Editing an antibody Fv against a tetratricopeptide repeat protein

The starting design is an antibody Fv that the model cannot place with any confidence on its target, a tetratricopeptide repeat protein from Hymenobacter siberiensis (possibly just one domain of it). All structures and outcomes here are model predictions, untested by experiment.

Target: MYLAQKAWQLARQLNFDKGRGRAQGVIGMVLRERGELPKAYANQQIALQLSCQSHNPEGEASTLNGLGNISLDLRQYPEAIEHYRASEVLYRRL

Starting design: VH: DVQLKQSGSSLVQPSQSLSVTCTVSGFSLSDYVVHWVRQSPGKGLEWLGVIWTSGSTKYNAAFISRLSITKDNSKSQVFFKMNSLQARDTAIYYCAREYTYPTPPLGFKYWGQGTSVTVSS VL: DIQVTQTPSSLSASLGGKVTITCKTSQDVGINLAWYQHKPGKGPRLLIHYISKLAPGIPSRFSGSGSGRDYSFSISNLEPEDIATYYCLQFLQGSTFGGGTKLEIK

A model of the two together, with the target as the first chain:
Amino acid sequence: MYLAQKAWQLARQLNFDKGRGRAQGVIGMVLRERGELPKAYANQQIALQLSCQSHNPEGEASTLNGLGNISLDLRQYPEAIEHYRASEVLYRRL
Amino acid sequence: DVQLKQSGSSLVQPSQSLSVTCTVSGFSLSDYVVHWVRQSPGKGLEWLGVIWTSGSTKYNAAFISRLSITKDNSKSQVFFKMNSLQARDTAIYYCAREYTYPTPPLGFKYWGQGTSVTVSS
Amino acid sequence: DIQVTQTPSSLSASLGGKVTITCKTSQDVGINLAWYQHKPGKGPRLLIHYISKLAPGIPSRFSGSGSGRDYSFSISNLEPEDIATYYCLQFLQGSTFGGGTKLEIK
Repeated sequence: MYLAQKAWQLARQLNFDKGRGRAQGVIGMVLRERGELPKAYANQQIALQLSCQSHNPEGEASTLNGLGNISLDLRQYPEAIEHYRASEVLYRRL
Repeated sequence: DVQLKQSGSSLVQPSQSLSVTCTVSGFSLSDYVVHWVRQSPGKGLEWLGVIWTSGSTKYNAAFISRLSITKDNSKSQVFFKMNSLQARDTAIYYCAREYTYPTPPLGFKYWGQGTSVTVSS
Repeated sequence: DIQVTQTPSSLSASLGGKVTITCKTSQDVGINLAWYQHKPGKGPRLLIHYISKLAPGIPSRFSGSGSGRDYSFSISNLEPEDIATYYCLQFLQGSTFGGGTKLEIK
């Protein structure tokens, strides 16, 4: 949590949506590890939005994979498949 | 120029099936997710289900036994079918697109014009 | 499925006033809560997404807040065009609309 929040603060100082997206994604992974699944999902949703806004397809693909993992933890299997497929499509374009 | 144009029947006898076709333009069904929602006088808005880009579906538990959503990406069409209609199923049925792909849903920004369905008693 | 309880079912208020509508969810939905306006003869209109984020073109007199299982939506400086039915929507697991709140303006 501390390292993720510090990374977010540094990204804001540079006004760089790409760094903000990574920081938000790290917060989501920490929340998932702590079992706070709705909050973890929300953080990954914000990270995905920031990656799209900054034209960061690697960030989009990574965040979609994270959403898939959290969807599996929530036992939301069709949602997980959709997120993983979207991630795969982006990776193939890279 | 995102559009969702709906067809299908508007008068259905009890116990019969409803079929509505949603023809989309301005986007590809391989890239965007489509939902179905109805508006009824007694219950307002009800989410019915979703078909994802993969063709996977999820349905509202109240409708899962009688609801089928399919699509044909090459025809830009989503097909909604609901069986065993009764008077309480009288409603306006909508197809709707999620806001963006591949981003998380921001809600439903784009809606079809609606299909008014009356089930005679 | 996640249940959503919206209150009140109807409201009457004066022009220029403020109203507040609440939704309670059967479980924490994170930020996956939106608010819609629905007028007869039109499709539903997205007002607020992610609890508190205004949709493009929506005036700031609309606002939303909440966390956990308790969410609120407010309209300040009520105008005649605000006569409508309002719905919350959870979209964490499938989607579930609240029962709606019919707003009338005196």

Binder residues are labelled VH or VL and numbered sequentially along each chain.

Step 1. The edit is methionine in place of VH Ser56, in CDR-H2, where the serine has no assignable contacts. If it is made, binding is likely to be poorer. The longer, nonpolar side chain brings no settled pose, and the edit is dropped.

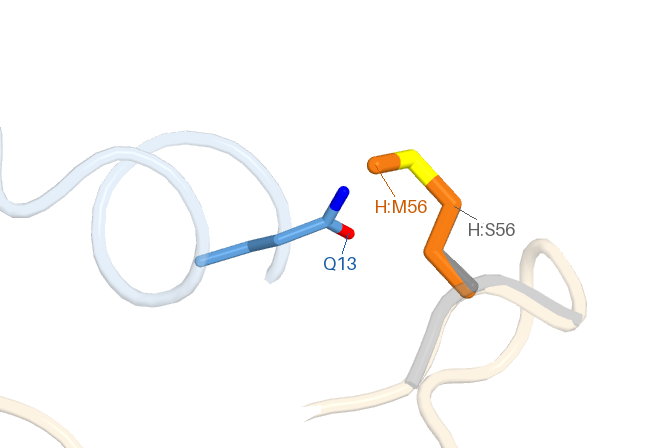
Methionine in place of VH Ser56 near target Gln13, with the old binder laid onto the new pose, the old side chain gray, the new one orange and target residues blue. Only one of the repeated predictions is pictured each time, with dashes for its possible hydrogen bonds; only those that persist from model to model count as bonds in the text.

Step 2. Leucine goes in place of VL Ile31 (CDR-L1) and isoleucine in place of VL Leu92 (CDR-L3), neither of which has a known partner. This variant is predicted to bind less tightly than the working design. Both edits only move a branch point, so shape may matter, but there is no reliable pose to check.

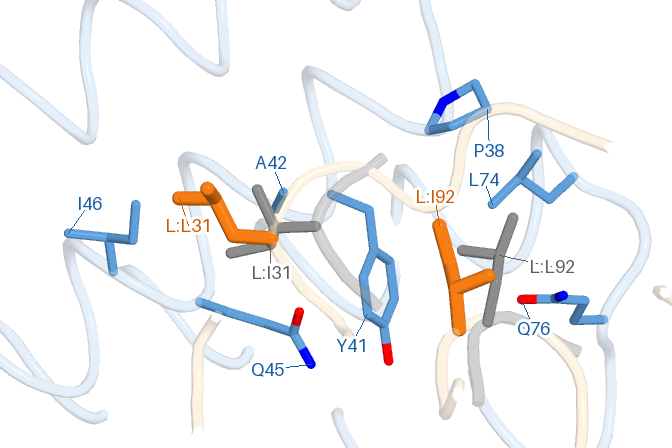
Leucine in place of VL Ile31 and isoleucine in place of VL Leu92, with target Pro38, Tyr41, Ala42 and Ile46.

Step 3. Isoleucine goes in place of VH Thr53 and arginine in place of VH Ser54, CDR-H2 neighbours without defined contacts. By the model's reckoning, the variant is a weaker binder. Two small hydroxyl side chains give way to larger ones, and the placement stays uncertain.

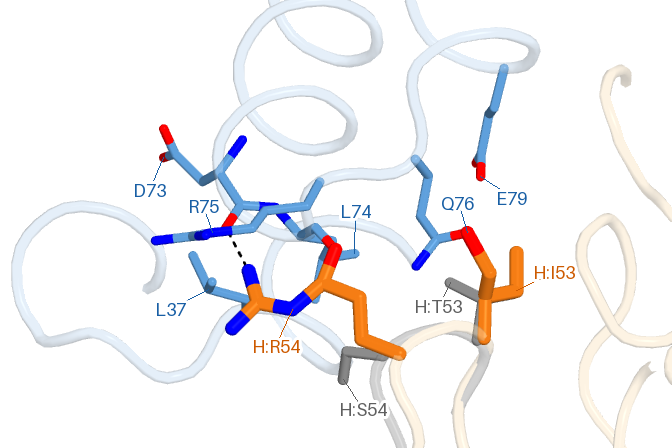
Isoleucine in place of VH Thr53 and arginine in place of VH Ser54, with the old binder laid onto the new pose near target Asp73, Leu74, Arg75 and Glu79.

Step 4. The edits are leucine in place of VH Ser54 and lysine in place of VH Pro104, in CDR-H3; neither old residue can be located against the target. The pair is expected to lower affinity. Removing proline may loosen the loop, though no contacts support that reading.

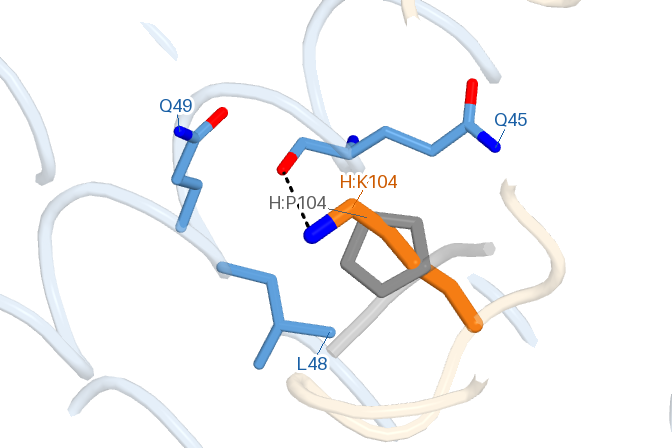
Lysine in place of VH Pro104, with target Gln45, Leu48 and Gln49.

Step 5. Glutamate goes in place of VL Asp28, a CDR-L1 residue with no established partner. With it, the binder likely ranks alongside the working design. The glutamate keeps the charge and makes no lasting contact with the target, so its extra length seems to add nothing. The aspartate stays.

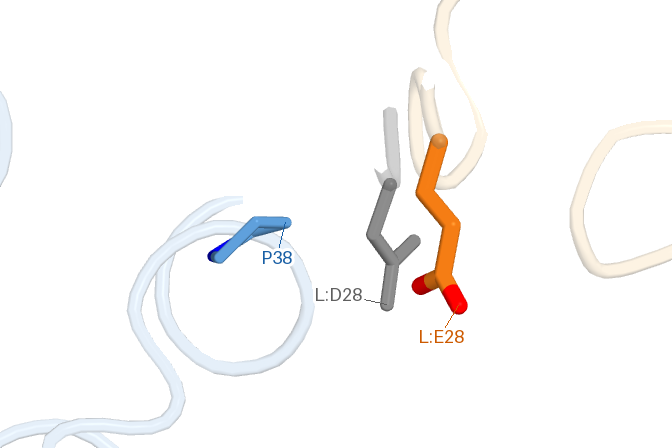
Glutamate in place of VL Asp28, with target Pro38.

Step 6. The edit is phenylalanine in place of VL Tyr50, in CDR-L2, whose contacts are unresolved. If it is made, predicted binding is poorer. Only a hydroxyl is removed, which suggests that it is useful, although no pose shows how.

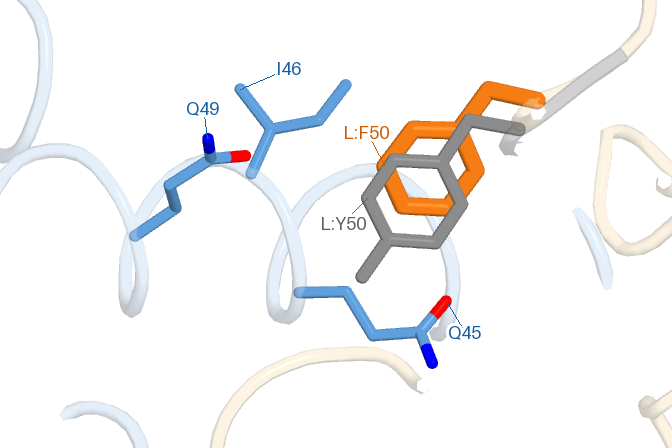
Phenylalanine in place of VL Tyr50, with target Gln45, Ile46 and Gln49.

Step 7. Asparagine goes in place of VL Gly30, in CDR-L1, again without contacts to consult. The variant is modelled as binding less tightly than the working design. It finds no definite seat, and a polar amide may simply be a poor match here.

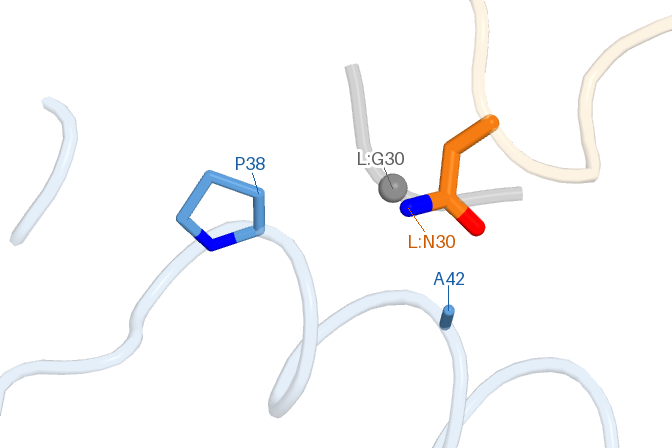
Asparagine in place of VL Gly30, with target Pro38 and Ala42.

Step 8. The edit is leucine in place of VH Trp52, a CDR-H2 residue with no identified partner. By the model's reckoning, this makes a weaker binder. The pose remains undetermined; plausibly, leucine offers less packing surface than the broad indole ring.

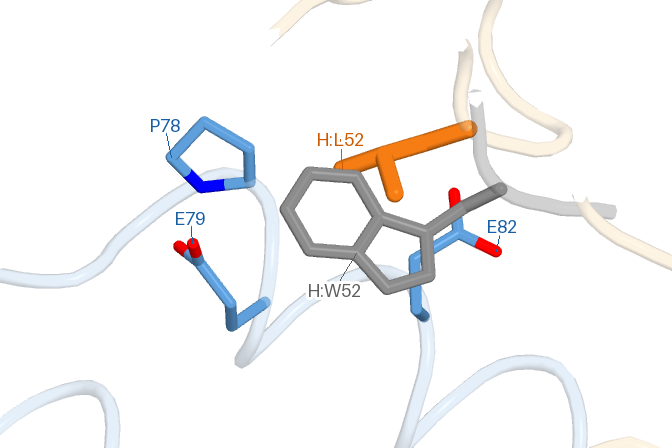
Leucine in place of VH Trp52, with target Pro78, Glu79 and Glu82.

Step 9. Arginine goes in place of VH Lys58, in CDR-H2, where the lysine has no dependable contacts. The edit is expected to lower affinity, even though the positive charge is kept. No contacts emerge to explain this, and the starting sequence remains the working design.

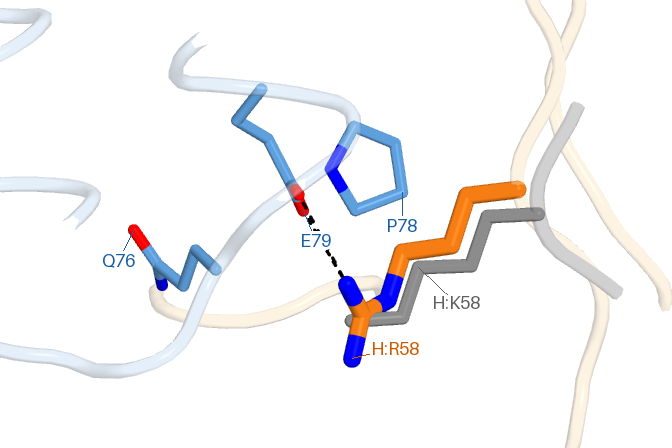
Arginine in place of VH Lys58, with target Gln76, Pro78 and Glu79.

Step 10. Alanine goes in place of VL Gly30 and glycine in place of VL Gln93, in CDR-L3; neither old residue has a defined contact. With both, the binder likely ranks far above the working design. A pose now emerges, with VL Ala30 resting against target Pro38 and VL Gly93 just grazing target Gln76 and Glu79. The methyl may supply a small nonpolar contact that glycine and asparagine cannot, while losing the glutamine may relieve crowding. The credit cannot be divided, and both edits are carried forward.

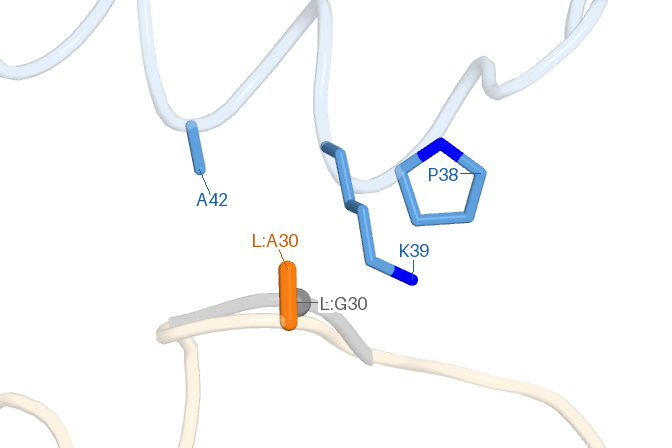
Alanine in place of VL Gly30, with target Pro38, Lys39 and Ala42.

Step 11. The edits are proline in place of VH Ser54, which hydrogen-bonds to target Glu82, and isoleucine in place of VL Leu92, which lies against target Pro38 and Tyr41 and bonds through its backbone to target Gln76. If they are made, binding is likely to be much poorer. The settled pose disappears. Proline lacks the hydroxyl and constrains the backbone, while isoleucine branches closer to the main chain; either could be responsible, and neither is kept.

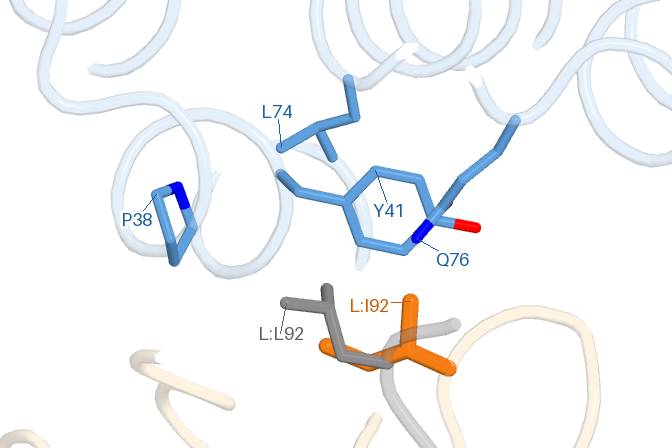
Isoleucine in place of VL Leu92, with the variant laid onto the earlier pose beside target Pro38, Tyr41, Leu74 and Gln76.

Step 12. Glutamine goes in place of VL Ala30, which touches target Pro38, and serine in place of VL Asn32, which hydrogen-bonds to target Gln45. The variant is predicted to bind far less tightly than the working design. It can no longer be placed reliably. Glutamine may be too large and polar, echoing asparagine at step 7, and serine may be too short to reach target Gln45.

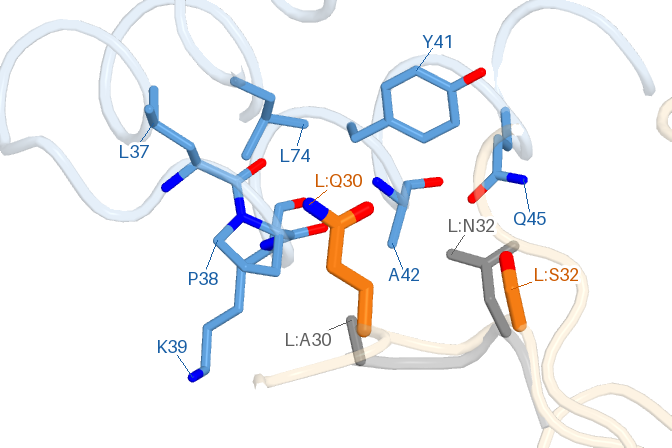
Glutamine in place of VL Ala30 and serine in place of VL Asn32, with the variant laid onto the earlier pose beside target Pro38, Ala42 and Gln45.

Step 13. The edit is phenylalanine in place of VL Ile31, which nestles against target Ala42 and Ile46. By the model's reckoning, the variant is a much weaker binder. The pose is lost, perhaps because a rigid ring cannot follow the helix surface as the compact isoleucine does. The isoleucine stays.

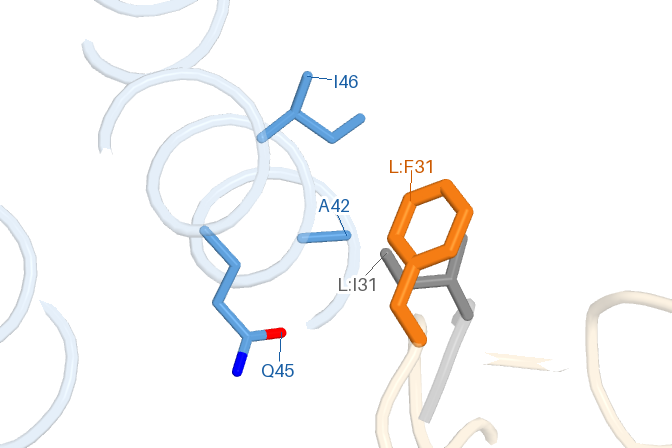
Phenylalanine in place of VL Ile31, with target Ala42, Gln45 and Ile46.

Step 14. Phenylalanine goes in place of VL Leu92, which has nonpolar contacts with target Pro38 and Tyr41 and a backbone hydrogen bond to target Gln76. The edit is expected to raise affinity greatly. The ring keeps both nonpolar contacts and adds target Leu74, though the backbone bond goes. Elsewhere, VH Thr53 gains packing and a backbone hydrogen bond with target Glu82, and VH Ser56 meets target Pro78. Lost are the bond from VH Ser54 to target Glu82, the salt bridge from VH Lys58 to target Glu79, and the packing of VH Pro102 on target Cys52. The ring probably covers its hydrophobic patch more fully than leucine or isoleucine, with the Fv resettling around it. This becomes the working design.

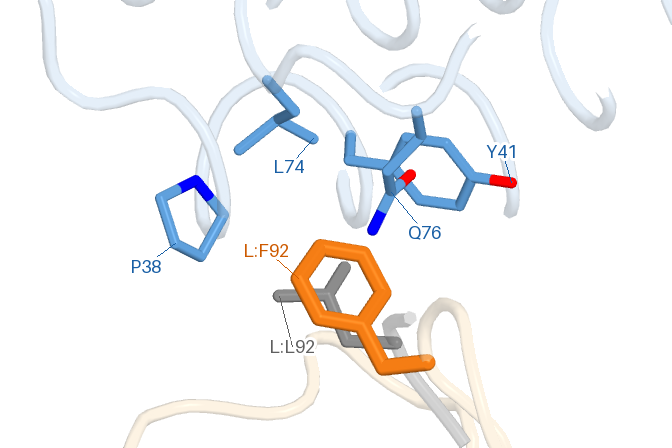
Phenylalanine in place of VL Leu92, with target Pro38, Tyr41, Leu74 and Gln76.

Step 15. The edits are serine in place of VH Thr53, which leans on target Glu82 and hydrogen-bonds to it and to target Arg85, and phenylalanine in place of VL Asn32, the partner of target Gln45. With them, the binder likely ranks far below the working design. No dependable pose survives. Serine keeps the hydroxyl but loses a methyl that may help it pack, and phenylalanine puts bulk where an amide made a hydrogen bond. Their effects cannot be separated, and both are dropped.

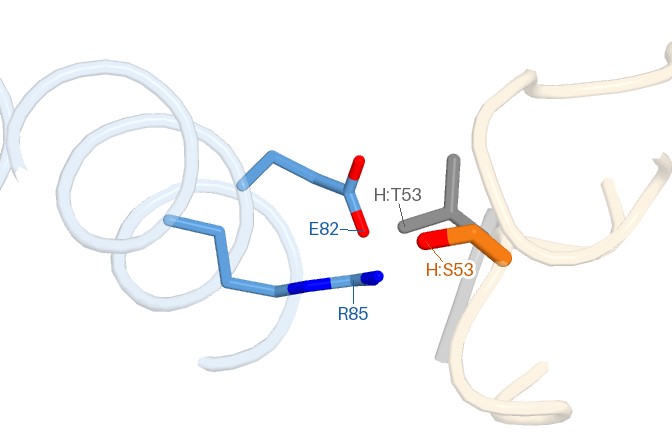
Serine in place of VH Thr53, with the variant laid onto the earlier pose beside target Glu82 and Arg85.

Step 16. Alanine goes in place of VH Ser54, which now only brushes target Glu82 and Arg85. If this edit is made, binding is likely to be poorer. Alanine brushes the same two residues, so the contacts do not explain the loss. The serine stays.

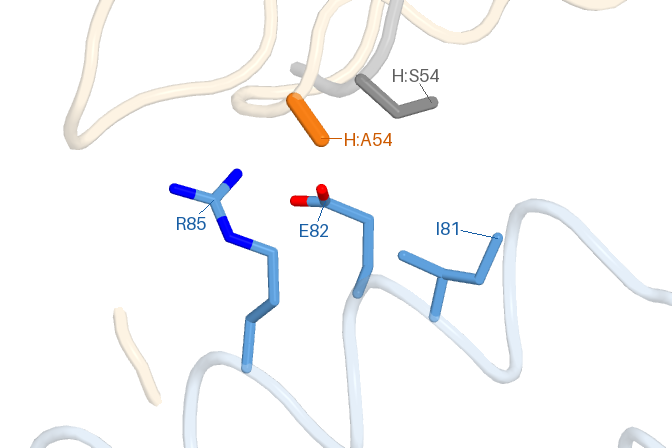
Alanine in place of VH Ser54, with target Ile81, Glu82 and Arg85.

The best design is that of step 14, with alanine in place of VL Gly30, phenylalanine in place of VL Leu92 and glycine in place of VL Gln93. It is predicted to bind far better than the start, through an interface modelled with moderate confidence.

Final design: VH: DVQLKQSGSSLVQPSQSLSVTCTVSGFSLSDYVVHWVRQSPGKGLEWLGVIWTSGSTKYNAAFISRLSITKDNSKSQVFFKMNSLQARDTAIYYCAREYTYPTPPLGFKYWGQGTSVTVSS VL: DIQVTQTPSSLSASLGGKVTITCKTSQDVAINLAWYQHKPGKGPRLLIHYISKLAPGIPSRFSGSGSGRDYSFSISNLEPEDIATYYCLQFFGGSTFGGGTKLEIK

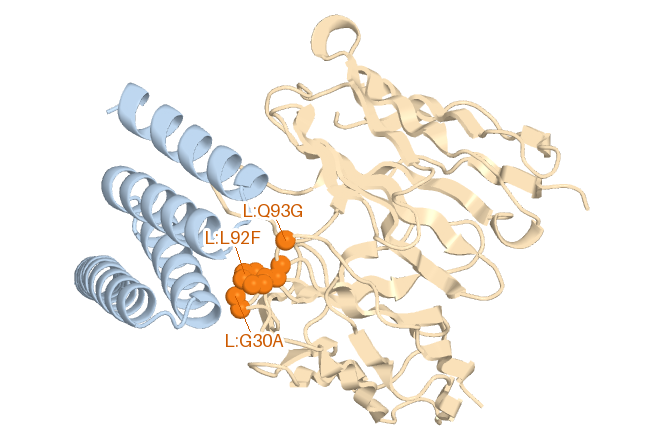
The final complex, with the target pale blue, the binder pale orange and the side chains that differ from the start as orange spheres.

On this largely helical target surface, the predictions favor closely fitted VL side chains. They favor an aromatic ring at VL 92, against target Pro38, Tyr41 and Leu74, and a small nonpolar residue at VL 30, which finally rests on target Tyr41 and Ala42. Glycine at VL 93 is supported only together with that alanine. VL Ile31 and Asn32 both hydrogen-bond to target Gln45, the former through its backbone. VL Asp28 offers an acid to target Lys39, and VL Tyr50 lies against target Gln49.

In VH, the predictions favor keeping the broad ring of Trp52 over target Pro78, Glu79 and Glu82, and the small hydroxyl side chains of Thr53, Ser54 and Ser56, with the threonine bonding to target Glu82 and Arg85. VH Pro104 meets target Leu48. VH Tyr101, never edited, covers target Ala86, Val89 and Leu90 and hydrogen-bonds to target Arg93.

The predictions disfavor amide side chains at VL 30, a ring at VL 31, isoleucine at VL 92, and replacing VL Asn32 or the small CDR-H2 residues, though much of this evidence comes from paired edits or designs without a settled pose. Hydrophobic bulk appears to pay only where the target has room for it: the same phenylalanine that greatly improves predicted binding at VL 92 greatly weakens it at VL 31.